Tuning a helical minibinder against a Vibrio HPt domain

The target, an HPt domain-containing protein from Vibrio: MADLQYFQPARVADMVGEENVGEMLSGYLTSLGESLSQLQLYWQEGDVQHVRMTSHRMKSSARFIGADELAEVLQKIETDSLNEANNICAQTTQLSVVEQWCHELTREINHYLDSAS

The starting design, a 64-residue minibinder: MSEKEEKKERAARIIAYLKKSEFFRDLLSDGNLKELLEKFIYLALDRFKSPEEIIKYFEKIIKK

Predicted structure:
Amino acid sequence: MADLQYFQPARVADMVGEENVGEMLSGYLTSLGESLSQLQLYWQEGDVQHVRMTSHRMKSSARFIGADELAEVLQKIETDSLNEANNICAQTTQLSVVEQWCHELTREINHYLDSAS
Amino acid sequence: MSEKEEKKERAARIIAYLKKSEFFRDLLSDGNLKELLEKFIYLALDRFKSPEEIIKYFEKIIKK
């Protein structure tokens, strides 16, 4: 069984059918890479509002594919960004957690796609 | 009309309906996420019978 901690291909299959899971996961990977790049840029700029918006969108797409652990990390960033006293962009700890999850998720999805092809 | 054109019309109707929701309008404002969501909707049409069913399913999954 694929690693359920990273994502859930069965959830994707429920939405789009088993024959379309690969196409959707490939599209997700493209979106994820671009969203992570945006998140990193906004974080570097200290743009907390766009960090919040980007985290919100990444959370939603992660849930589409059942990447619920990544979604929880992003939810915390979104929530923390609402409180200016947190100044979340002053440190890179939470960003590094997101980066690690994105790298592991990408690796696991590519493994799944290679096995399913 | 062709099945592909009918499916495109159904998808467009669902997207227009989703844009009435502030939650989905926000998601649809980002170009890369917009393309992903549109692809999900297009492919999901064969598994749901109405826009309301698709909206309900997506809300159940992603509106937490």

The target's largely helical site combines a hydrophobic patch (Met15, Val16, Met24, Phe64) with a polar flank (Glu34, His56, Arg57, Ser60). All structures and effects on binding here are computational judgments of a modelled interface, not measurements. Below, residues belong to the binder unless marked as the target's.

Problem: Weaker or stronger: the starting design with p.Asp26Asn, p.Leu27Arg and p.Ile62Tyr?

Solution: Weaker, as predicted. Leu27 lies against target Arg57, so arginine there may be repelled, while tyrosine adds bulk beside target Phe64. The variant cannot be placed reliably, leaving both explanations tentative.

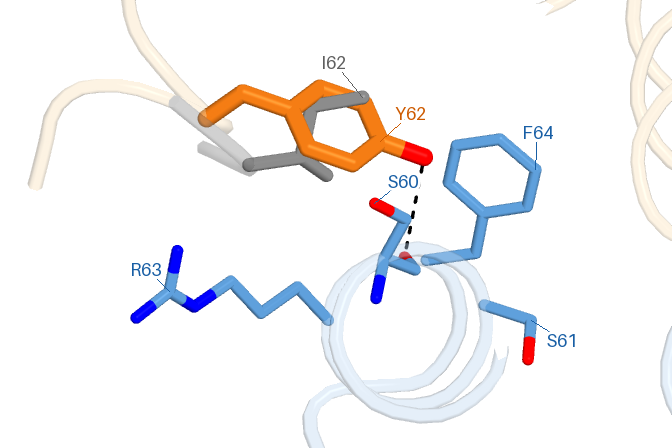
The p.Ile62Tyr mutation, old side chain gray and new orange, with target Ser60, Arg63 and Phe64 in blue. Only one of the repeated predictions is pictured each time, with dashes for its possible hydrogen bonds; only those that persist from model to model count as bonds in the text.

Problem: Are p.Asp30Glu, p.Leu33Met and p.Lys39Arg likely to reinforce the interaction?

Solution: No, they likely undermine it. Each keeps its chemical class, yet no convincing complex emerges. Asp30 forms a salt bridge with target Arg57, and the longer glutamate may fit that pairing less well.

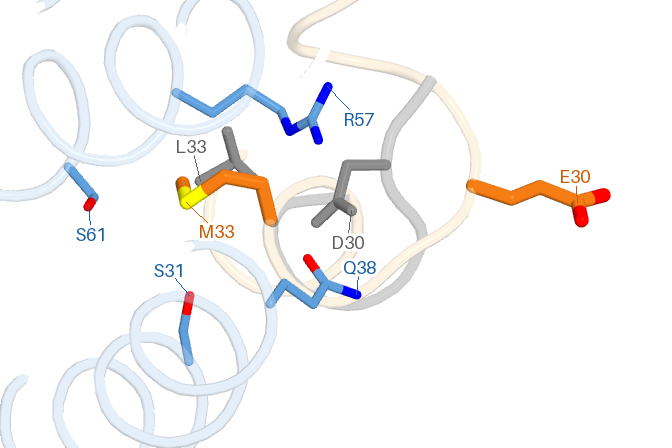
The p.Leu33Met and p.Asp30Glu mutations, with target Ser31, Gln38, Arg57 and Ser61.

Problem: Do p.Leu33Gln, p.Leu36Asn and p.Arg47Tyr enhance affinity over the current lead?

Solution: No, predicted affinity is greatly diminished. Polar amides replace leucines that touch target Arg57 and Met24, and tyrosine replaces an arginine that hydrogen-bonds to the backbone of target Asp14. The new geometry is uncertain, but several anchors may loosen together.

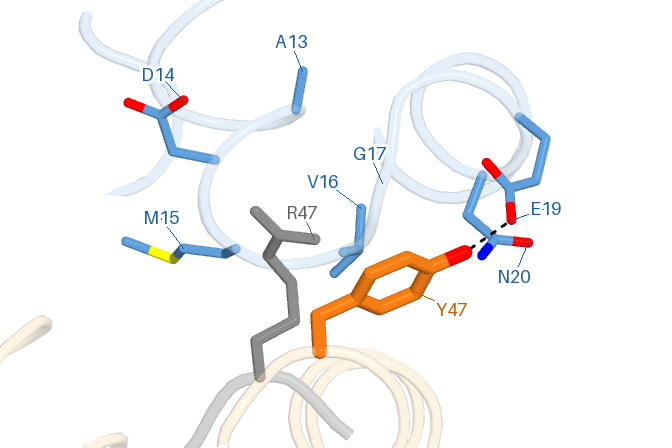
The p.Arg47Tyr mutation, with target Asp14, Met15, Val16 and Glu19.

Problem: Is the variant with p.Leu27Asn, p.Leu36Met and p.Leu43Ser a stronger or weaker binder?

Solution: Weaker, by computation, with no dependable placement. Leu43 covers target Val16 and Asn20, and a small serine would probably leave that surface exposed, though the other mutations may contribute.

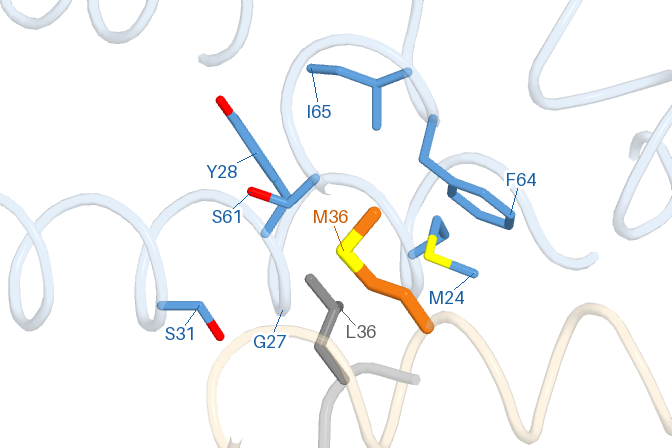
The p.Leu36Met mutation, with target Met24, Gly27, Tyr28 and Phe64.

Problem: Do p.Leu27Phe, p.Lys39Ile and p.Ile62Tyr leave affinity intact?

Solution: No, modelled affinity drops. Losing Lys39 removes a positive charge beside target Glu23, and the new rings may crowd target Ser60 and Phe64. How this variant sits is unresolved.

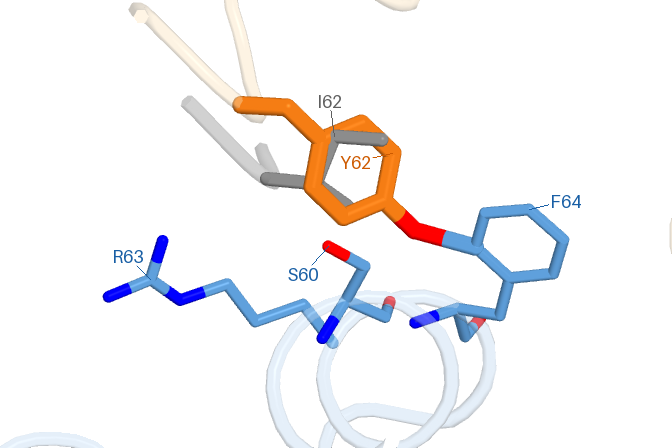
The p.Ile62Tyr mutation, with target Ser60, Arg63 and Phe64.

Problem: Weaker or stronger: the binder with p.Asp30Leu, p.Phe40Met and p.Lys64Trp?

Solution: Predicted to be weaker, and its orientation is unclear. Leucine cannot keep the salt bridge to target Arg57, and flexible methionine may cover target Met15, Val16 and Met24 less well than the Phe40 ring.

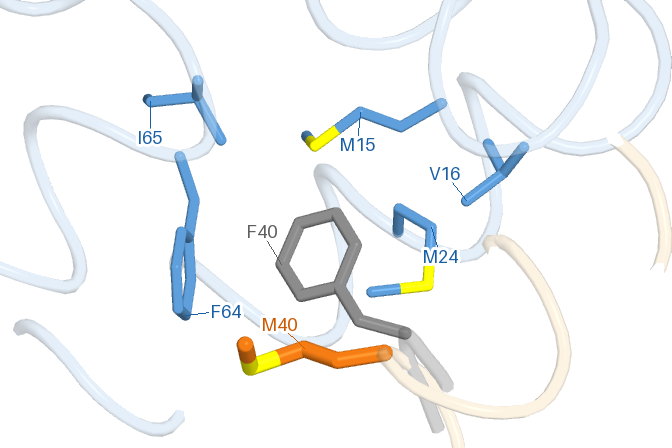
The p.Phe40Met mutation overlaid on the earlier design's pose, with target Met15, Val16, Met24 and Phe64.

Problem: Are p.Phe23Glu, p.Leu33Ala and p.Phe48Tyr likely to reinforce the interaction?

Solution: No, they likely leave it as is. Glu23 still meets target His56, but Ala33 gives up target Arg57 and Tyr48 has no lasting contact. New contacts may compensate: Leu36 with target Phe64, Ala44 with target Met15, and a salt bridge from Arg47 to target Glu19. The starting design remains the current lead.

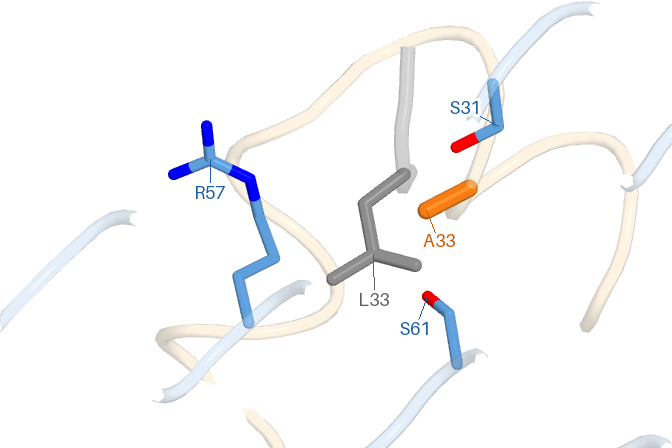
The p.Leu33Ala mutation, with target Ser31, Arg57 and Ser61.

Problem: Do p.Leu33Pro, p.Phe40Arg and p.Ile61His enhance affinity?

Solution: No, computed affinity falls sharply, and no credible complex forms. Proline can disturb the helix at position 33, arginine brings charge to the hydrophobic patch, and histidine is probably a poorer partner than Ile61 for target Met15.

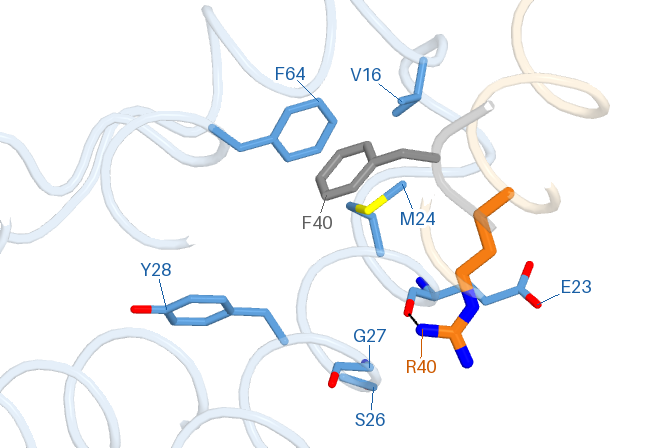
The p.Phe40Arg mutation, with target Val16, Glu23, Met24 and Phe64.

Problem: Is the variant with p.Leu27Asp, p.Leu33Phe and p.Leu43Asn stronger or weaker than the current lead?

Solution: Stronger, in the prediction, and all three mutations carry forward. Leu27 only rests against target Arg57 and Ser60, whereas Asp27 hydrogen-bonds to target His56 and Ser60 while staying beside that arginine. Position 33 moves from target Arg57 to target Ser60 and Phe64, and Asn43 keeps leucine's partners. An acid plausibly suits this basic flank, and a ring may fill more space, but the trial isolates neither.

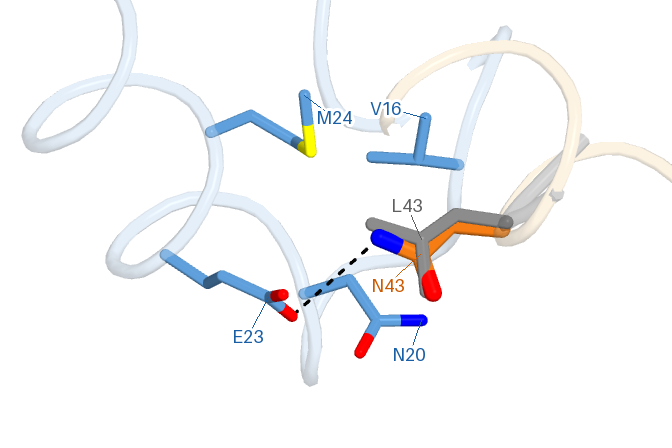
The p.Leu43Asn mutation, with target Val16, Asn20, Glu23 and Met24.

Problem: Do p.Phe33Tyr, p.Phe40Tyr and p.Asn43Asp leave affinity intact?

Solution: No, expected affinity drops steeply. Both phenylalanines touch target Phe64, where added hydroxyls may be costly to bury, and Asp43 could repel nearby target Glu23. No trustworthy arrangement is available to check either idea.

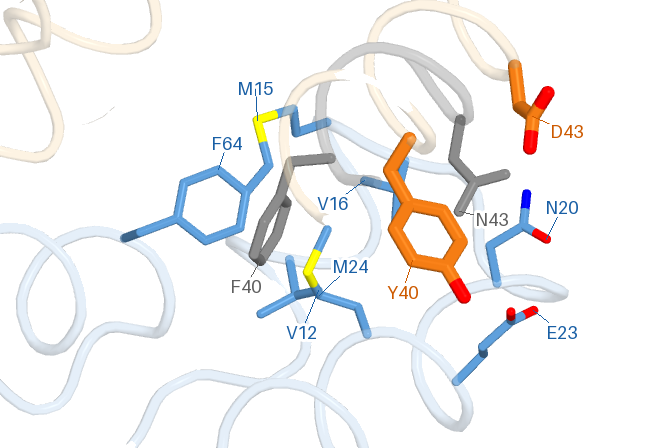
The p.Phe40Tyr and p.Asn43Asp mutations, with target Met15, Val16, Glu23 and Phe64.

Problem: Weaker or stronger: the binder with p.Asn32His, p.Leu37Ile and p.Tyr57Ile?

Solution: Far weaker, as modelled, with no settled position. In the current lead, Asn32 hydrogen-bonds to target Glu34, Leu37 meets target Phe64, and Tyr57 meets target Met15. Reshaping these side chains may spoil their fit.

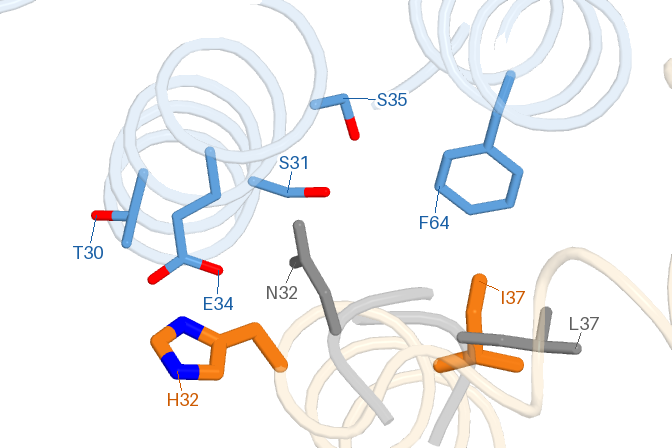
The p.Asn32His and p.Leu37Ile mutations, with target Ser31, Glu34 and Phe64.

Problem: Are p.Asp27Gly, p.Lys39Arg and p.Ala44Ile likely to reinforce the interaction?

Solution: No, it is likely undermined. Glycine loses the hydrogen bonds to target His56 and Ser60, the binder shifts, and Asp30 loses its salt bridge to target Arg57. Arg39 pairs with target Glu23 and Asp26 bonds to target His56, but these gains apparently fall short.

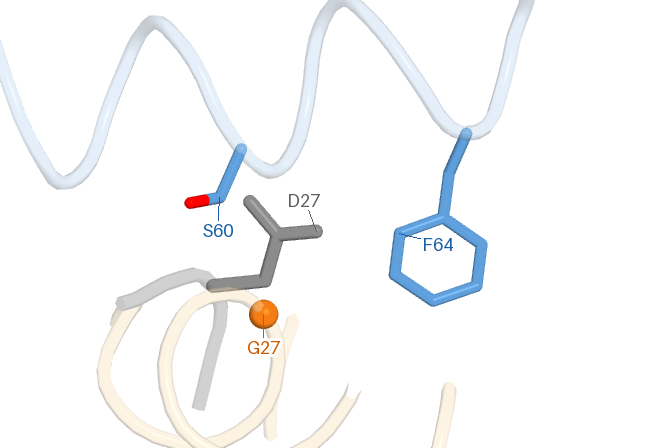
The p.Asp27Gly mutation, old binder overlaid on the new pose, with target Ser60 and Phe64.

Problem: Do p.Asp27Asn, p.Asp30Glu and p.Phe40Leu enhance affinity?

Solution: No, predicted affinity is much diminished. Beside target Arg57, one acid is neutralized and another lengthened, while the hydrophobic patch loses an aromatic partner. Both regions may suffer, although the new contacts cannot be read reliably.

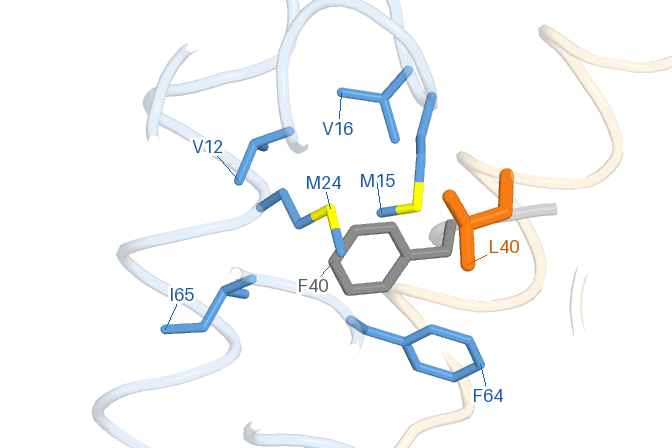
The p.Phe40Leu mutation, with target Met15, Val16, Met24 and Phe64.

Problem: Is the variant with p.Leu37Ile, p.Phe40Tyr and p.Phe48Tyr a stronger or weaker binder?

Solution: Much weaker, by computation, and its placement is doubtful. Phe48 only grazes the target, so suspicion falls on the altered branching at 37 and the hydroxyl at 40, both facing target Phe64.

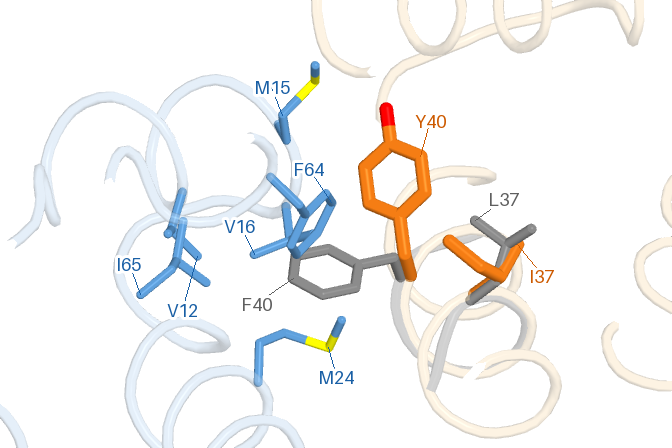
The p.Phe40Tyr and p.Leu37Ile mutations, with target Met15, Val16, Met24 and Phe64.

Problem: Do p.Phe48Asp, p.Phe58Ala and p.Lys64Pro leave affinity intact?

Solution: No, modelled affinity drops. Ala58 cannot reach target Met15 and Phe64 as phenylalanine does, and Phe40 loses target Met24. Positions 48 and 64 have little contact before or after, making the missing ring at 58 the likeliest cause.

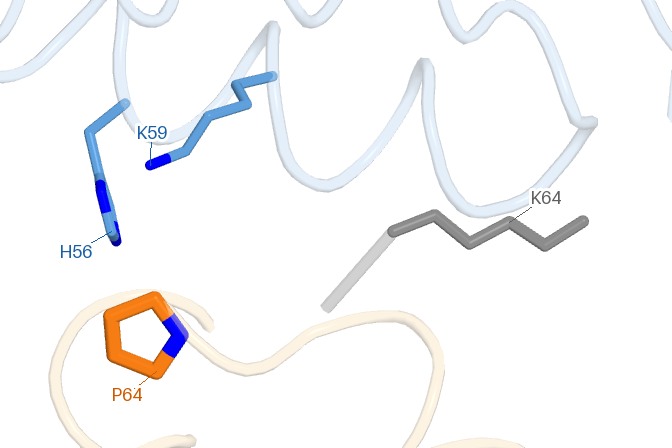
The p.Lys64Pro mutation, old binder overlaid on the new pose, with target His56 and Lys59.

Problem: Weaker or stronger: the binder with p.Asn43Leu, p.Phe48Leu and p.Ile62Val?

Solution: Predicted to be far stronger, and all three are kept. The restored Leu43 retains target Val16 and Asn20 and adds target Met24, plausibly extending the hydrophobic core of the interface. Leu48 has no persistent contact, and Val62 withdraws from target Ser60 and Phe64. Phe23 engages target His56 and Lys59, while other contacts lapse, including Phe33 with target Phe64. These exchanges do not fully explain so large a gain.

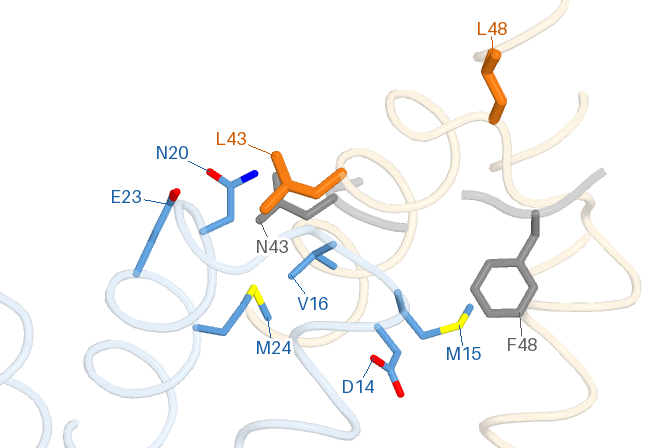
The p.Asn43Leu and p.Phe48Leu mutations, with target Met15, Val16, Asn20 and Met24.

That variant is the best overall and is predicted to bind far better than the starting design, from which it differs by p.Leu27Asp, p.Leu33Phe, p.Phe48Leu and p.Ile62Val.

Its sequence: MSEKEEKKERAARIIAYLKKSEFFRDDLSDGNFKELLEKFIYLALDRLKSPEEIIKYFEKIVKK

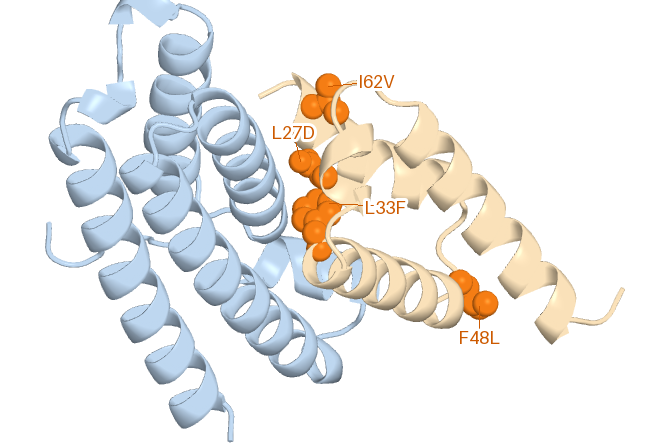
The final complex, target pale blue and binder pale orange, with side chains that differ from the start as orange spheres.

What does this target want? The predictions favor a nonpolar face over its hydrophobic patch, with Phe40 in the middle, Leu36, Leu37 and Leu43 around it, and Tyr57, Phe58 and Ile61 closing in on target Phe64. On the polar flank they favor short acids: Asp27 hydrogen-bonding to target Ser60 and Asp30 pairing with target Arg57, with the Phe33 ring alongside. At the edges, Phe23 meets target His56, Asn32 bonds to target Glu34, and the positive Lys39 and Arg47 pair with target Glu23 and Glu19, respectively.

The predictions disfavor variants that replace Phe40, even with tyrosine or leucine, lengthen or neutralize Asp30, swap Leu37 for isoleucine, or remove the rings at 57 or 58. Because every trial combines mutations, these preferences are inferences from shared patterns rather than isolated effects.